Designing a nanobody against an NTF2 family protein from Mucilaginibacter

The target, a nuclear transport factor 2 family protein from Mucilaginibacter sp. 21P (possibly one domain of it): MEYNTGTTSTKEVIKDFYNALASRNTKMIAGIFATNIDWLIPGDQALAPWLGYRSTPEEVKDFFDMLLDNIESKAFEIEHLITDGDFGVVTGKFVSTMLATGKDYSSPFSAHFRIEDGLIVYYRFLEDSYALVKALTPDQQ

The starting nanobody: QVQLVESGGGLVQPGRSLRLSCAASGYISRGNDRAWYRQAPGKQRELVASIIGASLTDYADSVKGRFTISRDNGKNTVYLQMNSLKPEDTAVYYCNVILGSYWGQGTQVTVSS

Predicted complex (target, then binder):
């Protein structure tokens, strides 16, 4: 939707991010982020090294490169996109196969964004971290 | 385990239309976001169209105005309506979920006189 505010809206930037994910072009994905970013995906970094803090578009690109090397996305669904000023939240669910174990990981998620000057400056991705640990842990039998 | 099946390709003359189907099953729910990609011989696979959330659609510049992505949740199927086809549209067309790295056989579209 076009706006008469003269700047790219929060909703449009978030839409651009998900369209960039569809391209699988990790440089393009990273280009939507500002040069200094407050990024966190919490969880067990020893088991899932793509988790944790990142601060630059180069580190964001590395996250997506690593993610695509470690998972096979089986399902991904956005349920809600809600914005309030420069802040947005996306909720949904996904299923991914963990390539290291062959096990499926199913989780709801929420992704949290703050937008400044048409770029993402803040990113949180929240998921079921216990399910992720289980999916990355081989069966013991 | 194959979750997406592409169909509807064929050989057509320039200016004609084709409708591709992306049927999904298993744990891919009716609301799962999907995108169409294509790969011509000797070229990299490229994004053609995406449908995300309820109605967020996007298109590659080369197909805007000619291609339309749509969804029929009753049939768990995403479509790509391709109008005004050009020889440059010749490719194998693939459907995938967002960030999916498994690629099926695809469906061949050939546009030639």
């Amino acid at each position: 939707m076009e706006y008469n505010t003269g700047t790219t809206s929060t909703k449009e930037v978030i839409k651009d991010f998900y369209n960039a994910l569809a391209s699988r072009n990790t440089k393009m994905i990273a280009g939507i982020f500002a040069t200094n970013i407050d990024w966190l995906i919490p969880g067990d970094q020893a088991l899932a090294p793509w988790l944790g803090y990142r601060s630059t578009p180069e580190e964001v690109k590395d996250f997506f490169d690593m993610l695509l090397d470690n998972i096979e996305s089986k399902a991904f669904e956005i349920e809600h996109l809600i914005t309030d000023g420069d802040f947005g939240v996306v909720t949904g669910k996904f299923v991914s196969t963990m390539l290291a174990t062959g096990k499926d990981y199913s989780s709801p998620f929420s992704a949290h964004f703050r937008i400044e000057d048409g770029l993402i400056v803040y990113y949180r991705f929240l998921e079921d971290s216990y399910a992720l640990v289980k999916a990355l842990t081989p069966d013991q039998q | 385990q194959v979750q997406l099946v592409e169909s509807g390709g064929g050989l057509v003359q320039p200016g004609r239309s084709l409708r591709l189907s992306c049927a999904a099953s298993g744990y891919i729910s009716r609301g799962n976001d999907r995108a169409w990609y294509r790969q011509a011989p000797g070229k990299q696979r490229e994004l053609v169209a995406s449908i995300i959330g309820a109605s967020l659609t996007d298109y590659a510049d080369s197909v805007k105005g000619r291609f339309t992505i749509s969804r029929d949740n009753g049939k768990n199927t995403v479509y790509l309506q391709m109008n005004s086809l050009k020889p440059e549209d010749t490719a194998v067309y693939y459907c995938n979920v967002i960030l999916g790295s498994y690629w099926g056989q695809g469906t061949q579209v050939t546009v030639s006189s």

The site joins a helical face of the target, including Lys15, Tyr18, Asn19 and Ala22, to the loop residue Arg24 and a stretch of strand from Ser73 to Ile78. The starting nanobody meets the helix with CDR2 and nearby framework, and the strand mainly with CDR1 and CDR3. Numbering runs sequentially along each chain, not by an antibody scheme. Every structure and binding effect here is computed, not measured.

1. Ser101Glu, in CDR3, lowers predicted affinity. The binder's serine hydrogen-bonds to target Glu72, including through its backbone. The candidate gives no reliable pose to inspect, but putting one carboxylate beside another plausibly turns a good pairing into repulsion.

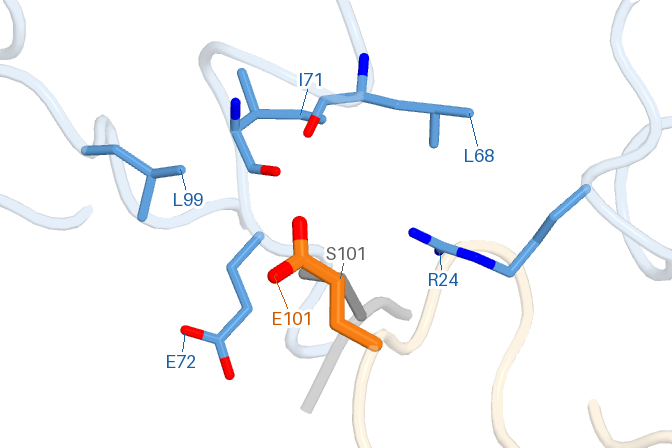
Ser101Glu near target Arg24 and Glu72, with the old side chain gray, the new one orange and target residues blue. In every panel, a dashed line is a polar contact in that particular model; the text goes by what most predictions agree on, which may be fewer bonds.

2. With Ile98Asn in CDR3 of the starting design, predicted affinity is much lower. The isoleucine lies against target Leu21, Ala22 and Phe76, and its backbone hydrogen-bonds to Ser73. No convincing complex emerges with asparagine. In this setting, a polar amide seems unable to make up for the lost hydrophobic packing.

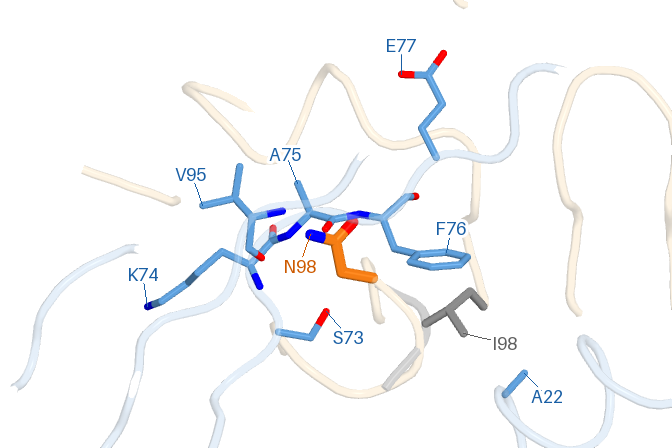
Ile98Asn overlaid on the earlier pose, with target Ala22, Ser73 and Phe76.

3. Ala35Pro, at the end of CDR1, decreases predicted affinity. The alanine only grazes target Ala22, and the candidate's placement is uncertain, so contacts explain little. Proline has no backbone NH and may disturb the nanobody's own strand.

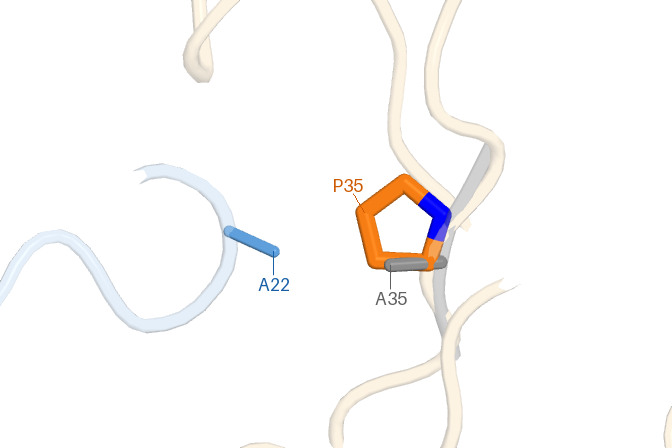
Ala35Pro overlaid on the earlier pose, beside target Ala22.

4. Val97Thr and Gly100Ala go into CDR3 together, and predicted affinity decreases sharply. Val97 rests on target Ser73 and Lys74, while the Gly100 backbone hydrogen-bonds to Arg24. Threonine adds polarity and alanine restricts the backbone. Either could matter, and there is no dependable model to separate them.

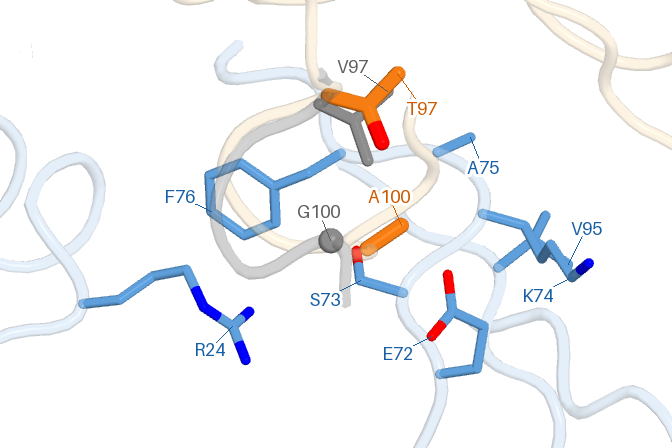
Val97Thr and Gly100Ala overlaid on the earlier pose, with target Arg24, Ser73 and Lys74.

5. Asn32Gln in CDR1 plus Ile52Leu in CDR2 gives higher predicted affinity, making this the best design so far. Like the asparagine, Gln32 only brushes the target strand around Phe76 and Glu77. Leu52 keeps the hydrophobic packing on target Tyr18 and Ile78 but leaves Asn19. Elsewhere, binder Leu47 loses target Ser23 and binder Ile98 loses Leu21. These contacts do not explain the gain, and neither replacement can take sole credit.

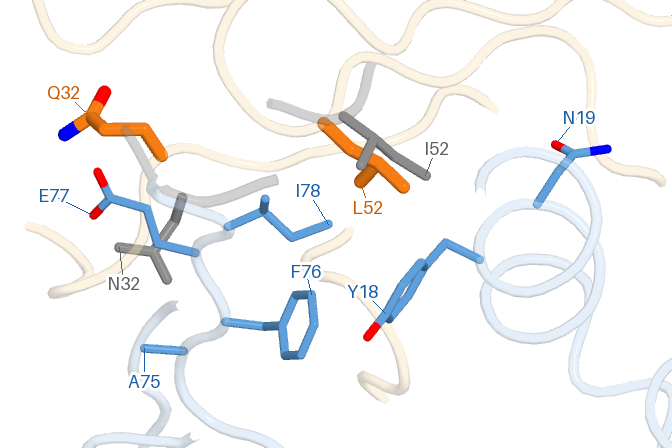
Asn32Gln and Ile52Leu with target Tyr18, Asn19, Phe76, Glu77 and Ile78.

6. Ile98Asn, now alongside Gln32 and Leu52, lowers predicted affinity steeply. Here the isoleucine packs against target Ala22 and Phe76 and retains its backbone bond to Ser73. The asparagine version cannot be placed reliably, which suggests this design also leans on that nonpolar contact.

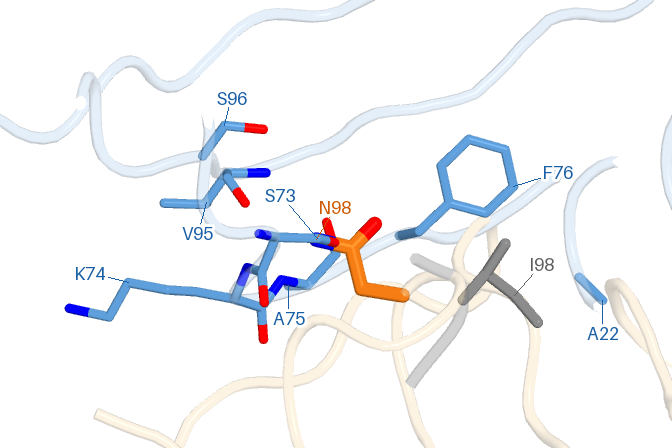
Ile98Asn overlaid on the preceding pose, near target Ala22, Ser73 and Phe76.

7. For Gly53Tyr in CDR2 with Gly100Pro in CDR3, predicted affinity is far lower. Gly53 skims target Ile78, and Gly100 now only skims Arg24, Glu72 and Ser73. No clear binding mode results. Glycine allows tight approaches and unusual backbone angles, so a bulky ring or a rigid proline could be costly even where little contact is lost.

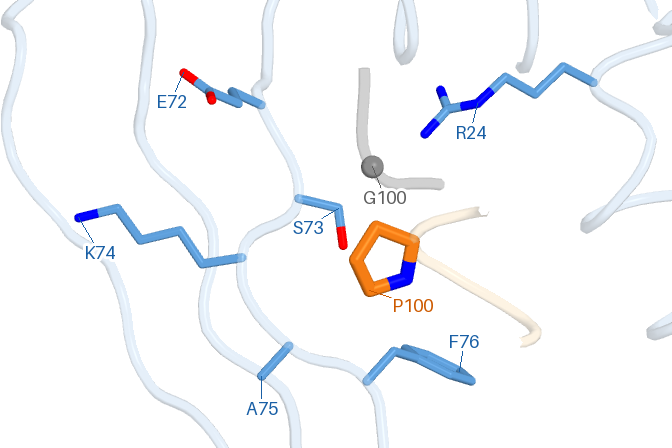
Gly100Pro with target Arg24, Glu72 and Ser73.

8. Leu52Phe and Thr57Phe, both in CDR2, bring a large decrease in predicted affinity. Leu52 sits against target Tyr18 and Ile78, and the Thr57 backbone hydrogen-bonds to Lys15. Two aromatic rings may be more than this space holds, though without a trustworthy pose that remains a guess.

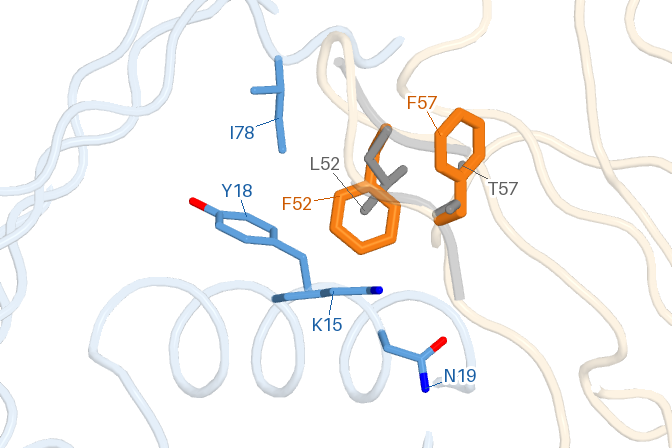
Leu52Phe and Thr57Phe overlaid on the earlier pose, with target Lys15, Tyr18 and Ile78.

9. Combining Tyr27Gly in CDR1 with Asp58Ser in CDR2 increases predicted affinity, and this becomes the best design so far. By now position 27 has no stable target contact with either residue. Asp58 packs on target Lys15 and Asn19 and hydrogen-bonds to Asn19, but sits close to the like-charged Asp16. Serine keeps both Asn19 interactions without the charge, and binder Leu47 regains target Ser23. Relief of repulsion is a reasonable reading, although Gly27 could contribute indirectly.

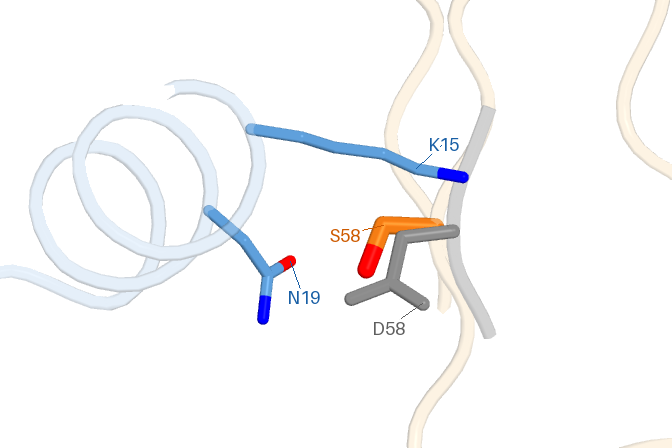
Asp58Ser beside target Lys15 and Asn19.

10. When Ile98Asn joins a design that also carries Gly27 and Ser58, predicted affinity is higher, and the candidate takes over as the best design so far. The isoleucine packs on target Leu21, Ala22 and Phe76, with a backbone bond to Ser73. Asparagine instead hydrogen-bonds to Ser73 and the Phe76 backbone while resting on Ala75.

The nanobody shifts as well. Its Leu99 gains target Tyr18 and Phe76, and its Leu52 gains Lys15. Its Asp33 gives up backbone bonding with Phe76, a bond to the Ile78 backbone and contact with Glu77. Asn98 appears to take over holding the strand while Leu99 supplies the hydrophobic packing. Candidates 2 and 6 lose ground with the same replacement, so its value evidently depends on the surrounding sequence.

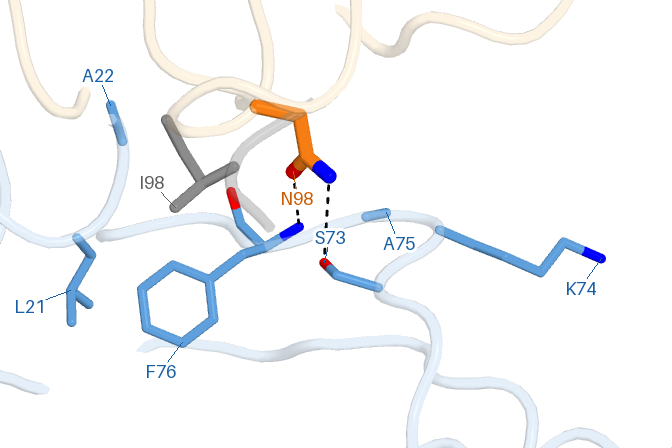
Ile98Asn among target Leu21, Ala22, Ser73, Ala75 and Phe76.

11. Gln32Trp makes predicted affinity much lower. The binder's glutamine now lies against target Ala75 and Glu77, and tryptophan keeps only Ala75. Two CDR3 hydrogen bonds also vanish, from Asn98 to target Ser73 and from Tyr102 to the backbone of target Lys74. The large ring probably disturbs how the neighboring loop meets the strand.

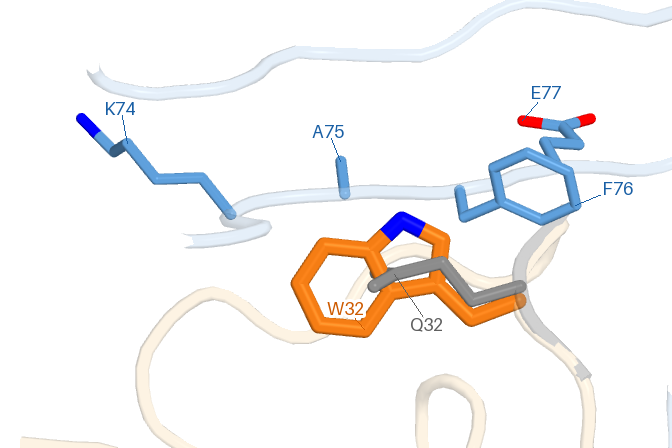
Gln32Trp beside target Lys74, Ala75 and Glu77.

12. Asn98His causes a steep decrease in predicted affinity, and the complex is no longer well defined. Histidine can form hydrogen bonds, but its larger ring may not reproduce the asparagine's geometry toward target Ser73 and the Phe76 backbone. Polarity alone seems insufficient.

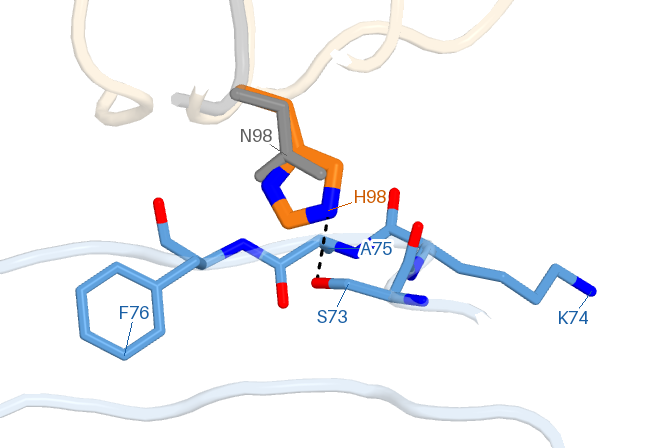
Asn98His with target Ser73, Ala75 and Phe76.

13. The pair Ser29Asn (CDR1) and Asn98Glu leaves predicted affinity far lower, with no credible pose. Both alter hydrogen-bonding residues, since Ser29 bonds to target Glu77 and Asn98 to Ser73 and Phe76. Glutamate is longer, charged and lacks a side-chain donor, so it is a natural suspect, but Asn29 may share the blame.

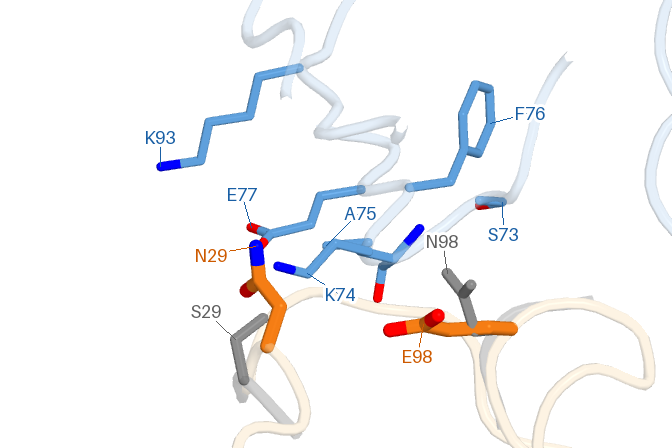
Ser29Asn and Asn98Glu overlaid on the earlier pose, with target Ser73, Phe76 and Glu77.

14. With Gly53Leu alone, predicted affinity decreases greatly. Where the glycine hardly reaches target Ile78, leucine packs on Ile78, Glu79 and His80, so the contacts do not account for the loss. CDR2 may need glycine's backbone freedom, which would fit candidate 7 too. More contact need not mean a better design.

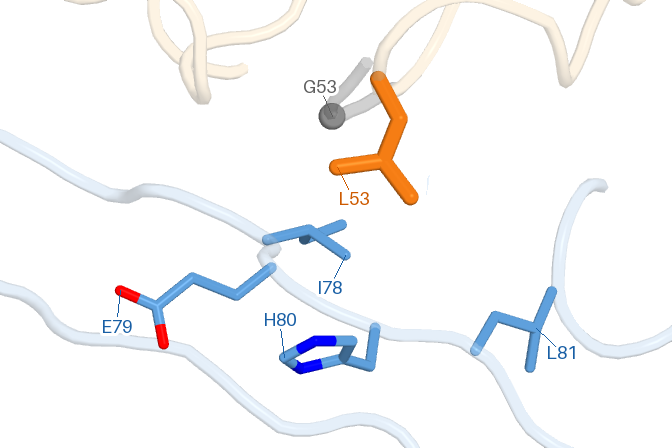
Gly53Leu against target Ile78, Glu79 and His80.

15. Leu99Glu together with Tyr102Leu, both in CDR3, gives much lower predicted affinity. Leu99 nestles against target Tyr18, Ala22 and Phe76, with its backbone bonded to Arg24, and Tyr102 hydrogen-bonds to the Lys74 backbone. The candidate finds no secure placement. Burying a charge in that nonpolar patch is probably expensive, though losing the tyrosine may also count.

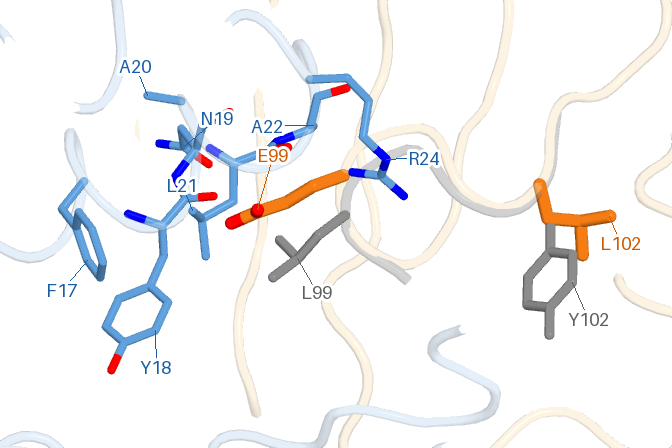
Leu99Glu and Tyr102Leu overlaid on the earlier pose, near target Tyr18, Ala22 and Arg24.

16. Gln32Asn and Ser58Asp restore two starting residues, and predicted affinity decreases sharply. The shorter Asn32 keeps target Ala75 but no longer reaches Glu77. Asp58 still hydrogen-bonds to target Asn19, yet again places negative charge near Asp16. This agrees with candidates 5 and 9 without isolating either position.

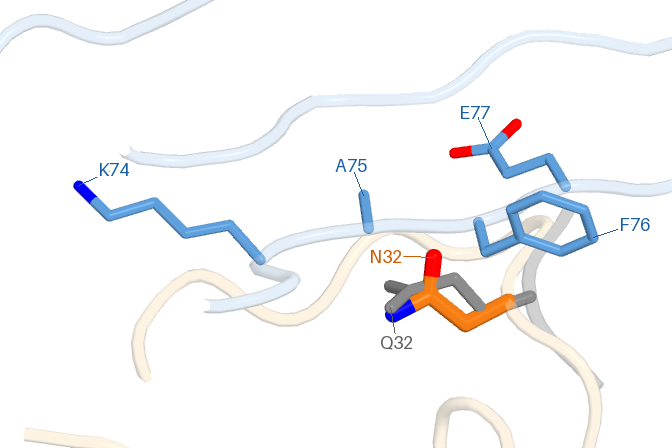
Gln32Asn beside target Ala75 and Glu77.

17. Under Gly53Leu plus Gly100Pro, predicted affinity is far lower, and the binding mode is unresolved. The glycines make only glancing contact, Gly53 with target Ile78 and Gly100 with Ala22 and Arg24. Leu53 is already costly by itself in candidate 14, so this says little about the proline.

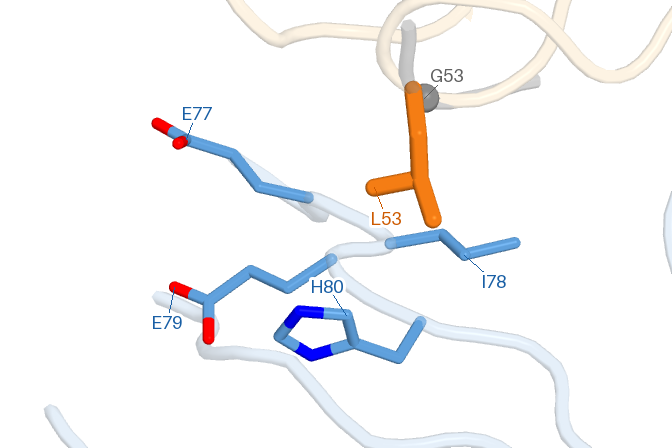
Gly53Leu overlaid on the earlier pose, with target Ile78, Glu79 and His80.

The best design overall is candidate 10, carrying Tyr27Gly, Asn32Gln, Ile52Leu, Asp58Ser and Ile98Asn. Its predicted affinity is much higher than the starting nanobody's, and its interface is modelled with confidence.

Final sequence: QVQLVESGGGLVQPGRSLRLSCAASGGISRGQDRAWYRQAPGKQRELVASILGASLTSYADSVKGRFTISRDNGKNTVYLQMNSLKPEDTAVYYCNVNLGSYWGQGTQVTVSS

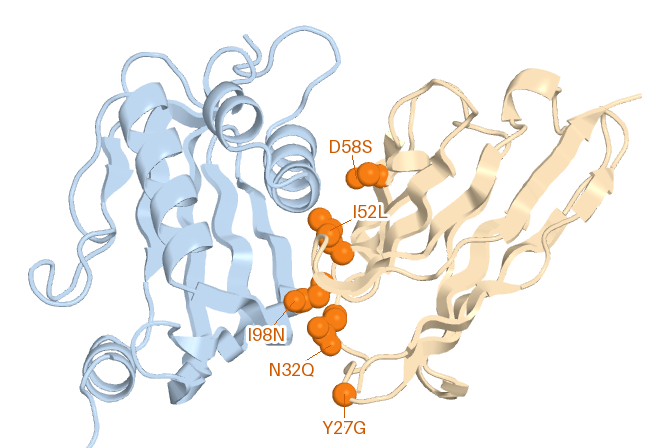
The final complex, with the target pale blue, the binder pale orange and side chains that differ from the start as orange spheres.

Along the target's strand, the predictions favor modestly sized polar side chains on the binder: Ser29 bonding to Glu77, Gln32 lying on Ala75 and Glu77, and Asn98 bonding to Ser73 and the Phe76 backbone. Asn98 is favored only once Gly27 and Ser58 have joined the earlier replacements; before that, isoleucine does better. Binder Tyr102 adds a bond to the target's Lys74 backbone, and binder Ser101 one to Arg24.

For the nonpolar surface, the models favor leucines, with binder Leu99 on target Tyr18, Ala22 and Phe76, Leu52 on Lys15 and Ile78, and Leu56 on Leu81. On the helix, they favor small neutral partners for target Asn19, namely binder Ser50 and Ser58, supported by Leu47 and by the Thr57 backbone bond to target Lys15.

The predictions argue against tryptophan at binder position 32, histidine at 98, proline at 35, leucine at 53, and glutamate at 101 when it faces target Glu72. On weaker evidence from paired replacements, they also favor keeping Gly100 and avoiding acidic residues at 58, 98 and 99 and aromatic rings at 52, 53 and 57.